# A nanobody against a glutaredoxin family protein

The target was a glutaredoxin family protein from Gammaproteobacteria.

Target sequence: MKALQLMVREGCHLCDEFEDLLEHHPLGSQFELERVVINNRADLEALYGTKVPVLLGESSEICHYFIDQKALKEYLLSA

Starting nanobody, numbered sequentially along the chain: EVQLVESGGGLVQAGGSLRLSCVASGITISDDTLAWYRQPPGNERDWVATIYEETTRYADSVKGRFTVSRDNAKNTLYLQMNSLEPEDTATYYCWDASAAIWGQGTLVTVSS

Here is the predicted structure of the unmutated complex.
């Protein structure tokens, strides 16, 4: 079971679609997703404010804006 | 130009079957995640089914009745709908995850 975080902003339609994708993803049994809202969190706004949605693995960014299926699969298969 | 075009909708009696198609152009669907959604009249768009590689997931309301599949050679996503009920009446949309795009929709009406 791998950890994923999705950095999102309230009112972001692309973020909503990305989250819905992950909620219904066929590989969903291989990961746990934490939704992290960056609104009004100055540290997160500074890092991610112009990039949301941002999908993060345990040590690095997997992708942002649009899903990268290959990058996601590679992360899930890693040790 | 990236485009998804659904077809196969129509009027069908309860208990009947329909097969929907979604033809993609400008993208290759073989390594992507694809989904079917539906929007019943006057309601929000609901998730129906998702396929990635050979693995599928279905909404509980359609499980056992609907089958999602794809033909990579034809760059086409399918939804086989069996044992249709009036509650399945909706506009059906395909969605491509990597491009984050929707098709135009195809209307399915199931009469009692």

Every structure here was computed, and all statements about binding are predictions rather than measurements.

## CDR2 and CDR3 around the target's P26 and L21

Trial 1 made T55K/A97S. T55 in CDR2 had rested on target P26, and A97 in CDR3 on target L21. Predicted binding was much weaker, and the complex could not be modelled with confidence. A hydroxyl may be unwelcome against leucine, though the lysine could equally have been responsible.

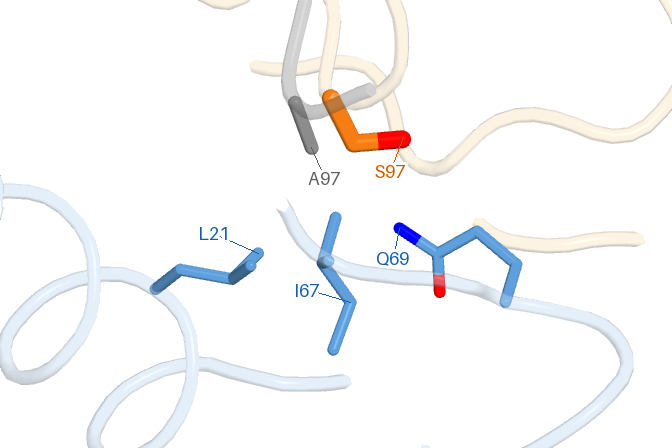
A97S on the starting pose near target L21, I67 and Q69, with the old side chain gray, the new one orange and target residues blue. Here and below, any dashes link polar atoms that lie close in one sampled model; only those that persist from model to model count as bonds in the text.

Trial 2 tried Y52V/S98T on the starting design, still the template. Y52 had lain across the target's H25, P26, L27 and Q69, while S98 only grazed its F66, I67 and Q69. The variant was a far poorer predicted binder, with no reliable placement. Valine probably could neither cover the ring's footprint nor offer a polar contact instead.

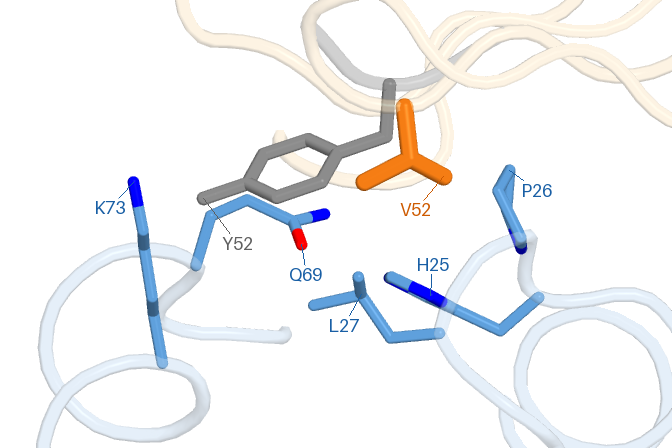
Y52V on the template's pose, with target H25, P26, L27 and Q69.

In trial 3, T55P/T56Y replaced neighbouring threonines, the first packed on target P26 and the second just brushing it. This was predicted to weaken binding greatly. No dependable complex emerged, perhaps because proline's restricted backbone distorted CDR2.

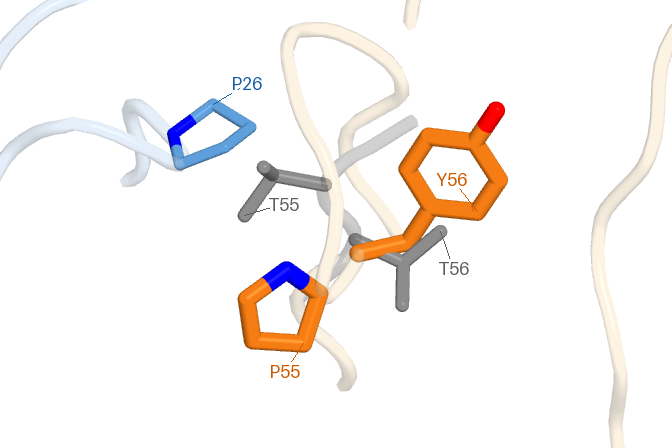
T55P/T56Y on the template's pose beside target P26.

Trial 4 combined Y52L/R57Y/W95V. Y52 had covered the target's H25 to L27 and Q69, and W95 its L21. R57 had hydrogen-bonded to the backbone of target E23 and H25 while lying against H24 and P26. The result was expected to be a much weaker binder, and its position was unresolved. Two large rings and a backbone-binding side chain went at once, so the cost could not be apportioned.

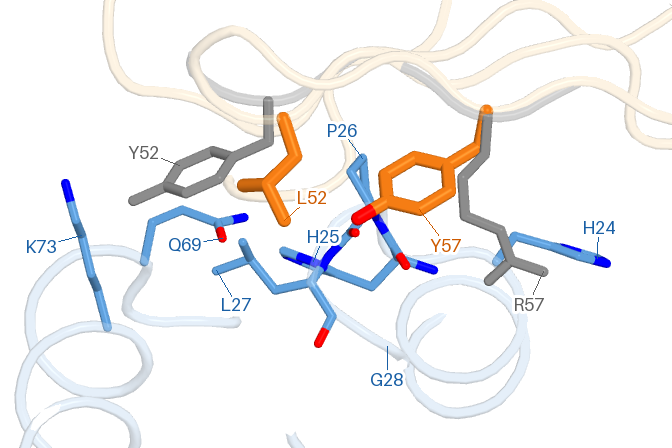
R57Y and Y52L on the template's pose, with target H24 to G28, Q69 and K73.

Trial 5 introduced T55D/R57K, replacing the threonine on target P26 and the arginine bonded to the target's E23 and H25 backbone. Predicted binding was stronger, and this became the template. D55 still packed on P26, and K57 kept the E23 bond and the packing on H24 and P26, though not the H25 bond. The binder's T50 gained a hydrogen bond to the backbone of target H24. Lysine retains a long, positive hydrogen-bond donor, which probably suits this acidic stretch, but neither change was tested alone.

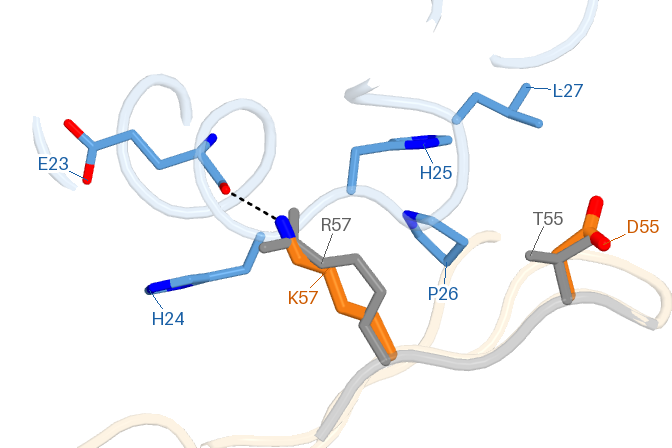
R57K/T55D beside target E23 to L27.

## CDR1 and CDR2 facing the target's Q69

Trial 6 made Y52D/D55I. In the new template, Y52 touched target K73 as well as H25, P26, L27 and Q69, and D55 sat on target P26. The pair was predicted to weaken binding sharply and gave no trustworthy pose. Losing the ring's broad contact was a plausible cause.

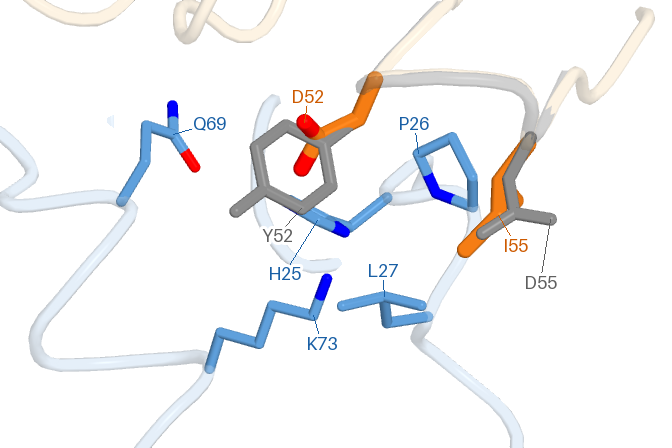
Y52D/D55I on the template's pose, with target H25 to L27, Q69 and K73.

Trial 7 tested T33V/A100G. T33 in CDR1 had packed on target L21 and hydrogen-bonded to H25 and Q69, and A100 had leaned on target F66. Predicted binding was essentially unchanged, so the template stayed. V33 packed on Q69, G100 hardly reached F66, and the binder's Y52 came off the target's H25, P26 and L27. Those contacts and the threonine's hydrogen bonds were apparently dispensable in this combination.

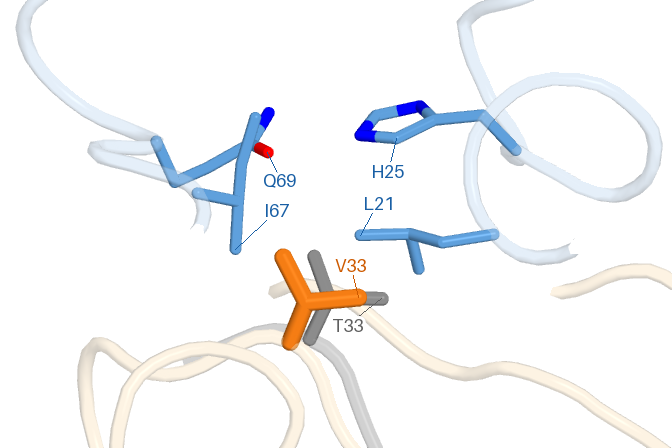
T33V among target L21, H25, I67 and Q69.

Trial 8 paired T33V/Y52D, removing the hydroxyl bonded to target H25 and Q69 along with the ring that reached from target H25 to K73. This was a much poorer predicted binder. V33 packed on L21 and Q69, while D52 lay against Q69, hydrogen-bonded to it and formed a salt bridge with K73. These polar contacts seemingly did not repay the lost cover over H25 to L27.

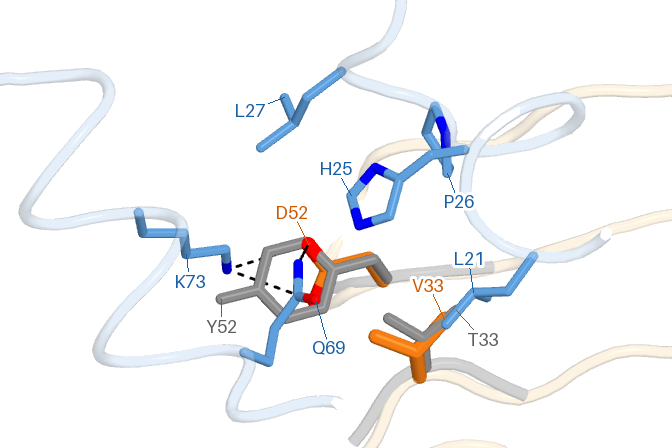
Y52D/T33V with target L21, H25 to L27, Q69 and K73.

In trial 9, Y52D/A100G replaced the same tyrosine and the alanine on target F66. Predicted binding was far weaker, with no confident docking. As in trial 6, aspartate had been placed alongside the binder's T33, hinting that these two were poor partners.

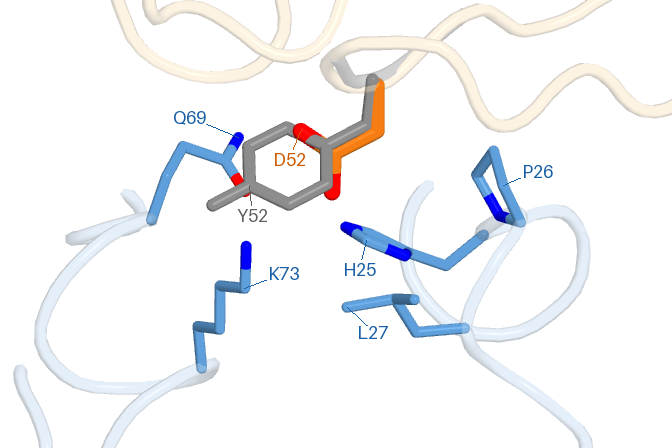
Y52D on the template's pose near target H25 to L27, Q69 and K73.

Trial 10 made T33A/K57E. T33 had contacted the target's L21, H25 and Q69, and K57 its E23 backbone, H24 and P26. The variant was expected to be a far weaker binder and could not be placed reliably. Glutamate cannot donate lysine's hydrogen bond and would bring negative charge near E23, although the smaller alanine may also have cost packing.

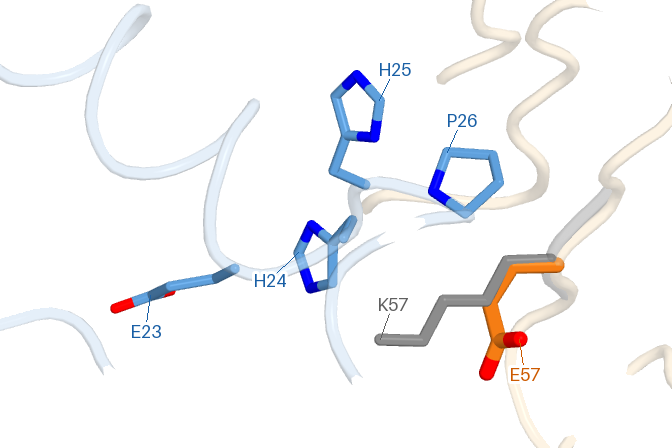
K57E on the template's pose beside target E23 to P26.

Trial 11 brought together T33V/Y52D/D55I, replacing the threonine and tyrosine that both met target Q69 and the aspartate on target P26. Predicted binding was weaker, and the template stayed. V33 packed on L21 and Q69, and I55 on P26. D52 touched P26 and Q69, with a hydrogen bond to Q69 and a salt bridge to K73. The loss was milder than in trial 8, which differed only in keeping D55, so isoleucine seemed the better companion for D52, perhaps by avoiding nearby like charges.

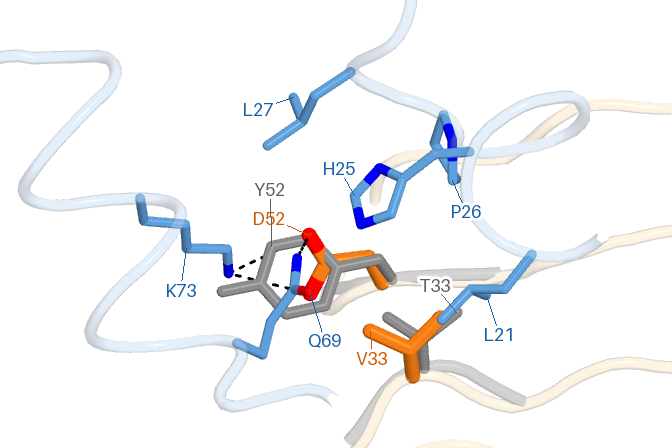
Y52D and T33V facing target L21, H25 to L27, Q69 and K73.

## The margins at the target's F66 and P26

Trial 12 tried I51R/A100G. I51 had barely reached target P26, while A100 packed on target F66. The variant was a better predicted binder and became the template. R51 likewise only skimmed P26, G100 lightly touched target E17 and F66, and the binder's T50 lost its bond to the target's H24 backbone. The contacts did not explain the gain.

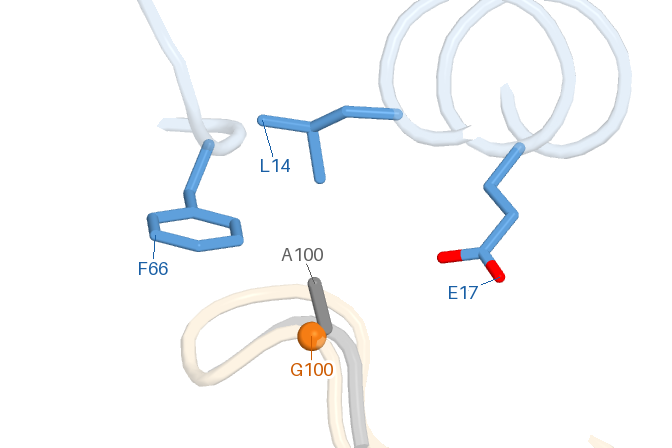
A100G near target L14, E17 and F66.

Trial 13 applied T33V/Y52D/D55I to this template. Here T33 contacted the target's L21, H25 and Q69, Y52 covered its H25 to L27 and Q69, and D55 only grazed P26. The changes were predicted to strengthen binding and were carried forward. V33 packed on I67 and Q69, D52 lay against Q69 and hydrogen-bonded to it, and I55 packed on P26. The binder's W95 also gained contact with target E17.

The same changes had lost ground in trial 11, so their value depended on R51, G100 or both. Arginine may have offset the neighbouring aspartate's charge, or glycine may have let the nanobody settle differently.

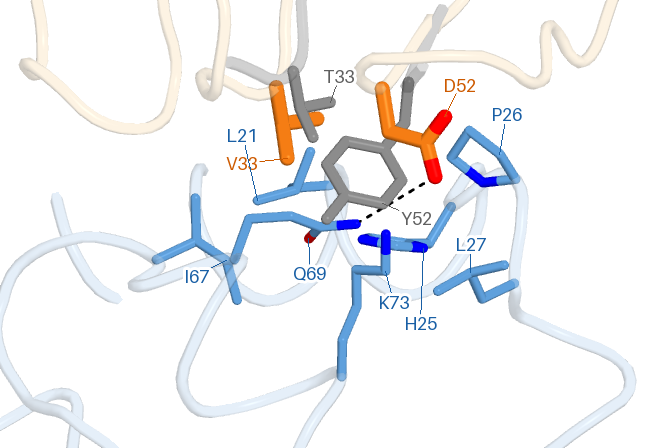
Y52D and T33V with target L21, H25 to L27, I67, Q69 and K73.

## Side chains along the target's L21 to P26 and Q69

Trial 14 made E54G/A97S. E54 had no lasting contact with the target, whereas A97 packed on its L21. Predicted binding was much weaker, and the pose was uncertain. This echoed trial 1 and suggested that L21 prefers a nonpolar partner, though glycine might also have loosened CDR2.

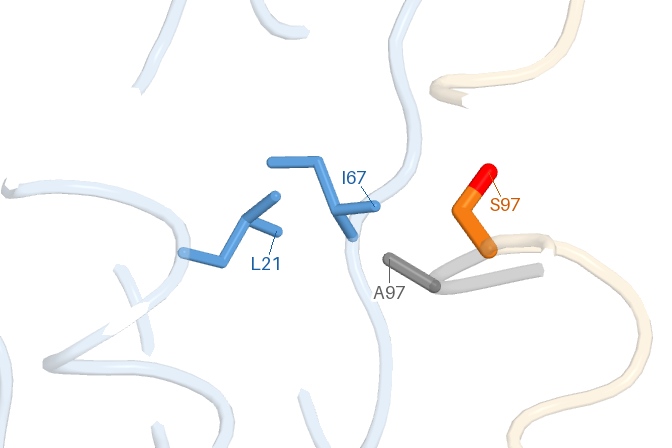
A97S on the template's pose beside target L21 and I67.

In trial 15, K57Q/S98T replaced the lysine that bonded to the target's E23 backbone and lay on H24, plus a serine grazing target F66 and I67. The variant was expected to be a weaker binder. Q57 lost the bond and only brushed H24 to P26, while T98 touched as lightly as serine had. The shorter, uncharged glutamine was therefore the likelier cause.

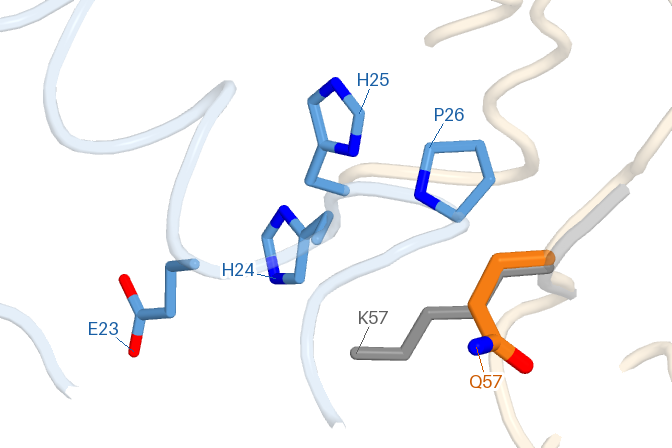
K57Q beside target E23 to P26.

Trial 16 combined I55S/K57Y/W95N. I55 had packed on target P26, K57 had held the target's E23 backbone and H24, and W95 had covered its E17 and L21. This was a far poorer predicted binder, with no convincing arrangement on the target. Serine and asparagine offer much less nonpolar surface, and tyrosine lacks lysine's charge, so any of them could have contributed.

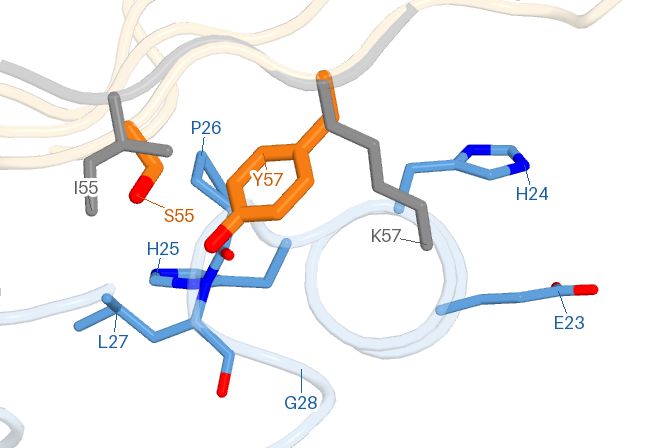
K57Y and I55S on the template's pose, with target E23 to G28.

Trial 17 tested V33Q/I55V, altering the valine on target I67 and Q69 and the isoleucine on target P26. The pair was predicted to weaken binding severely, leaving the placement in doubt. Glutamine may have been too long and polar beside I67, or valine too short to reach P26.

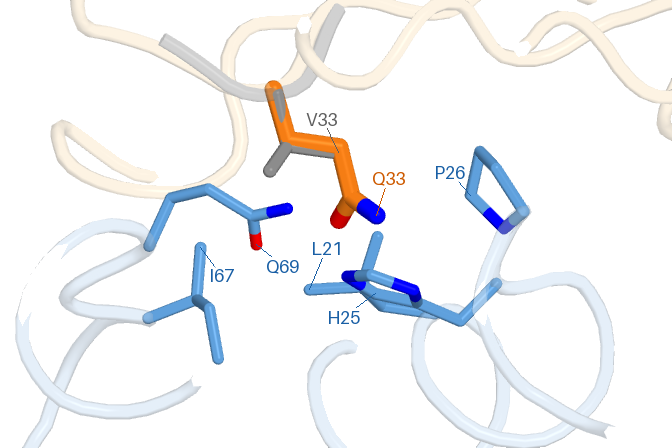
V33Q on the template's pose among target L21, H25, P26, I67 and Q69.

Trial 18 made D52E/G100S. D52 had packed against and hydrogen-bonded to target Q69, and G100 had scarcely touched target F66. Predicted binding was far weaker, and no reliable complex was obtained. An extra methylene may have misplaced the carboxylate, or serine may have crowded F66.

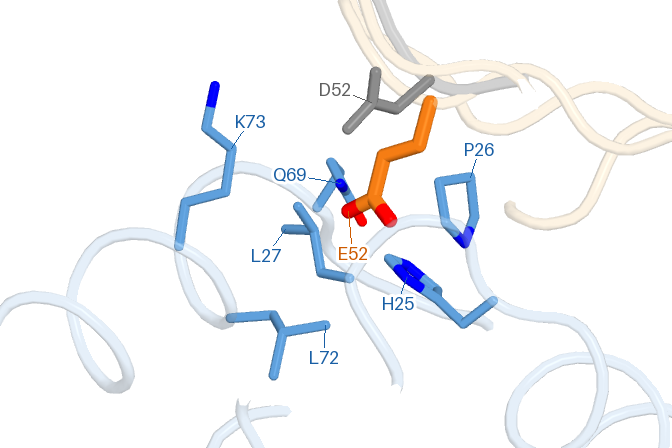
D52E on the template's pose near target H25 to L27, Q69, L72 and K73.

## The interface as a whole

The best design came from trial 13 and carried T33V/I51R/Y52D/T55I/R57K/A100G. It was expected to be a much stronger binder than the start, and its interface was modelled with confidence.

Final nanobody: EVQLVESGGGLVQAGGSLRLSCVASGITISDDVLAWYRQPPGNERDWVATRDEEITKYADSVKGRFTVSRDNAKNTLYLQMNSLEPEDTATYYCWDASAGIWGQGTLVTVSS

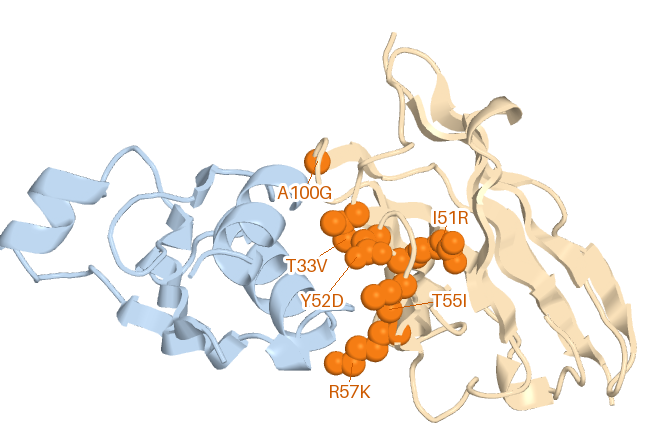
The final complex, with the target pale blue, the binder pale orange and side chains that differ from the start as orange spheres.

The predictions favored nonpolar cover along the target's helix and following loop: the binder's W95 and A97 on L21, W47 on H24, and T50 and I55 on P26. Polar contacts flanked this patch, with the binder's W102 and Y37 hydrogen-bonding to target E17 and D20, and its E53 forming a salt bridge with K73. W47, T50, Y37, W102 and E53 were never varied, so their importance rested on the modelled contacts alone.

At binder position 57, the predictions favored a long, positive donor for the target's E23 backbone. Against target I67 and Q69, they favored a compact valine at 33 and a short hydrogen-bond acceptor, aspartate, at 52. That pair paid off only alongside I55 and the R51/G100 background.

The changes to avoid, all judged in combination with others, were neutral or acidic residues at 57, serine at 97, small replacements for W95, longer side chains at V33 or D52, and removing Y52 without its supporting changes.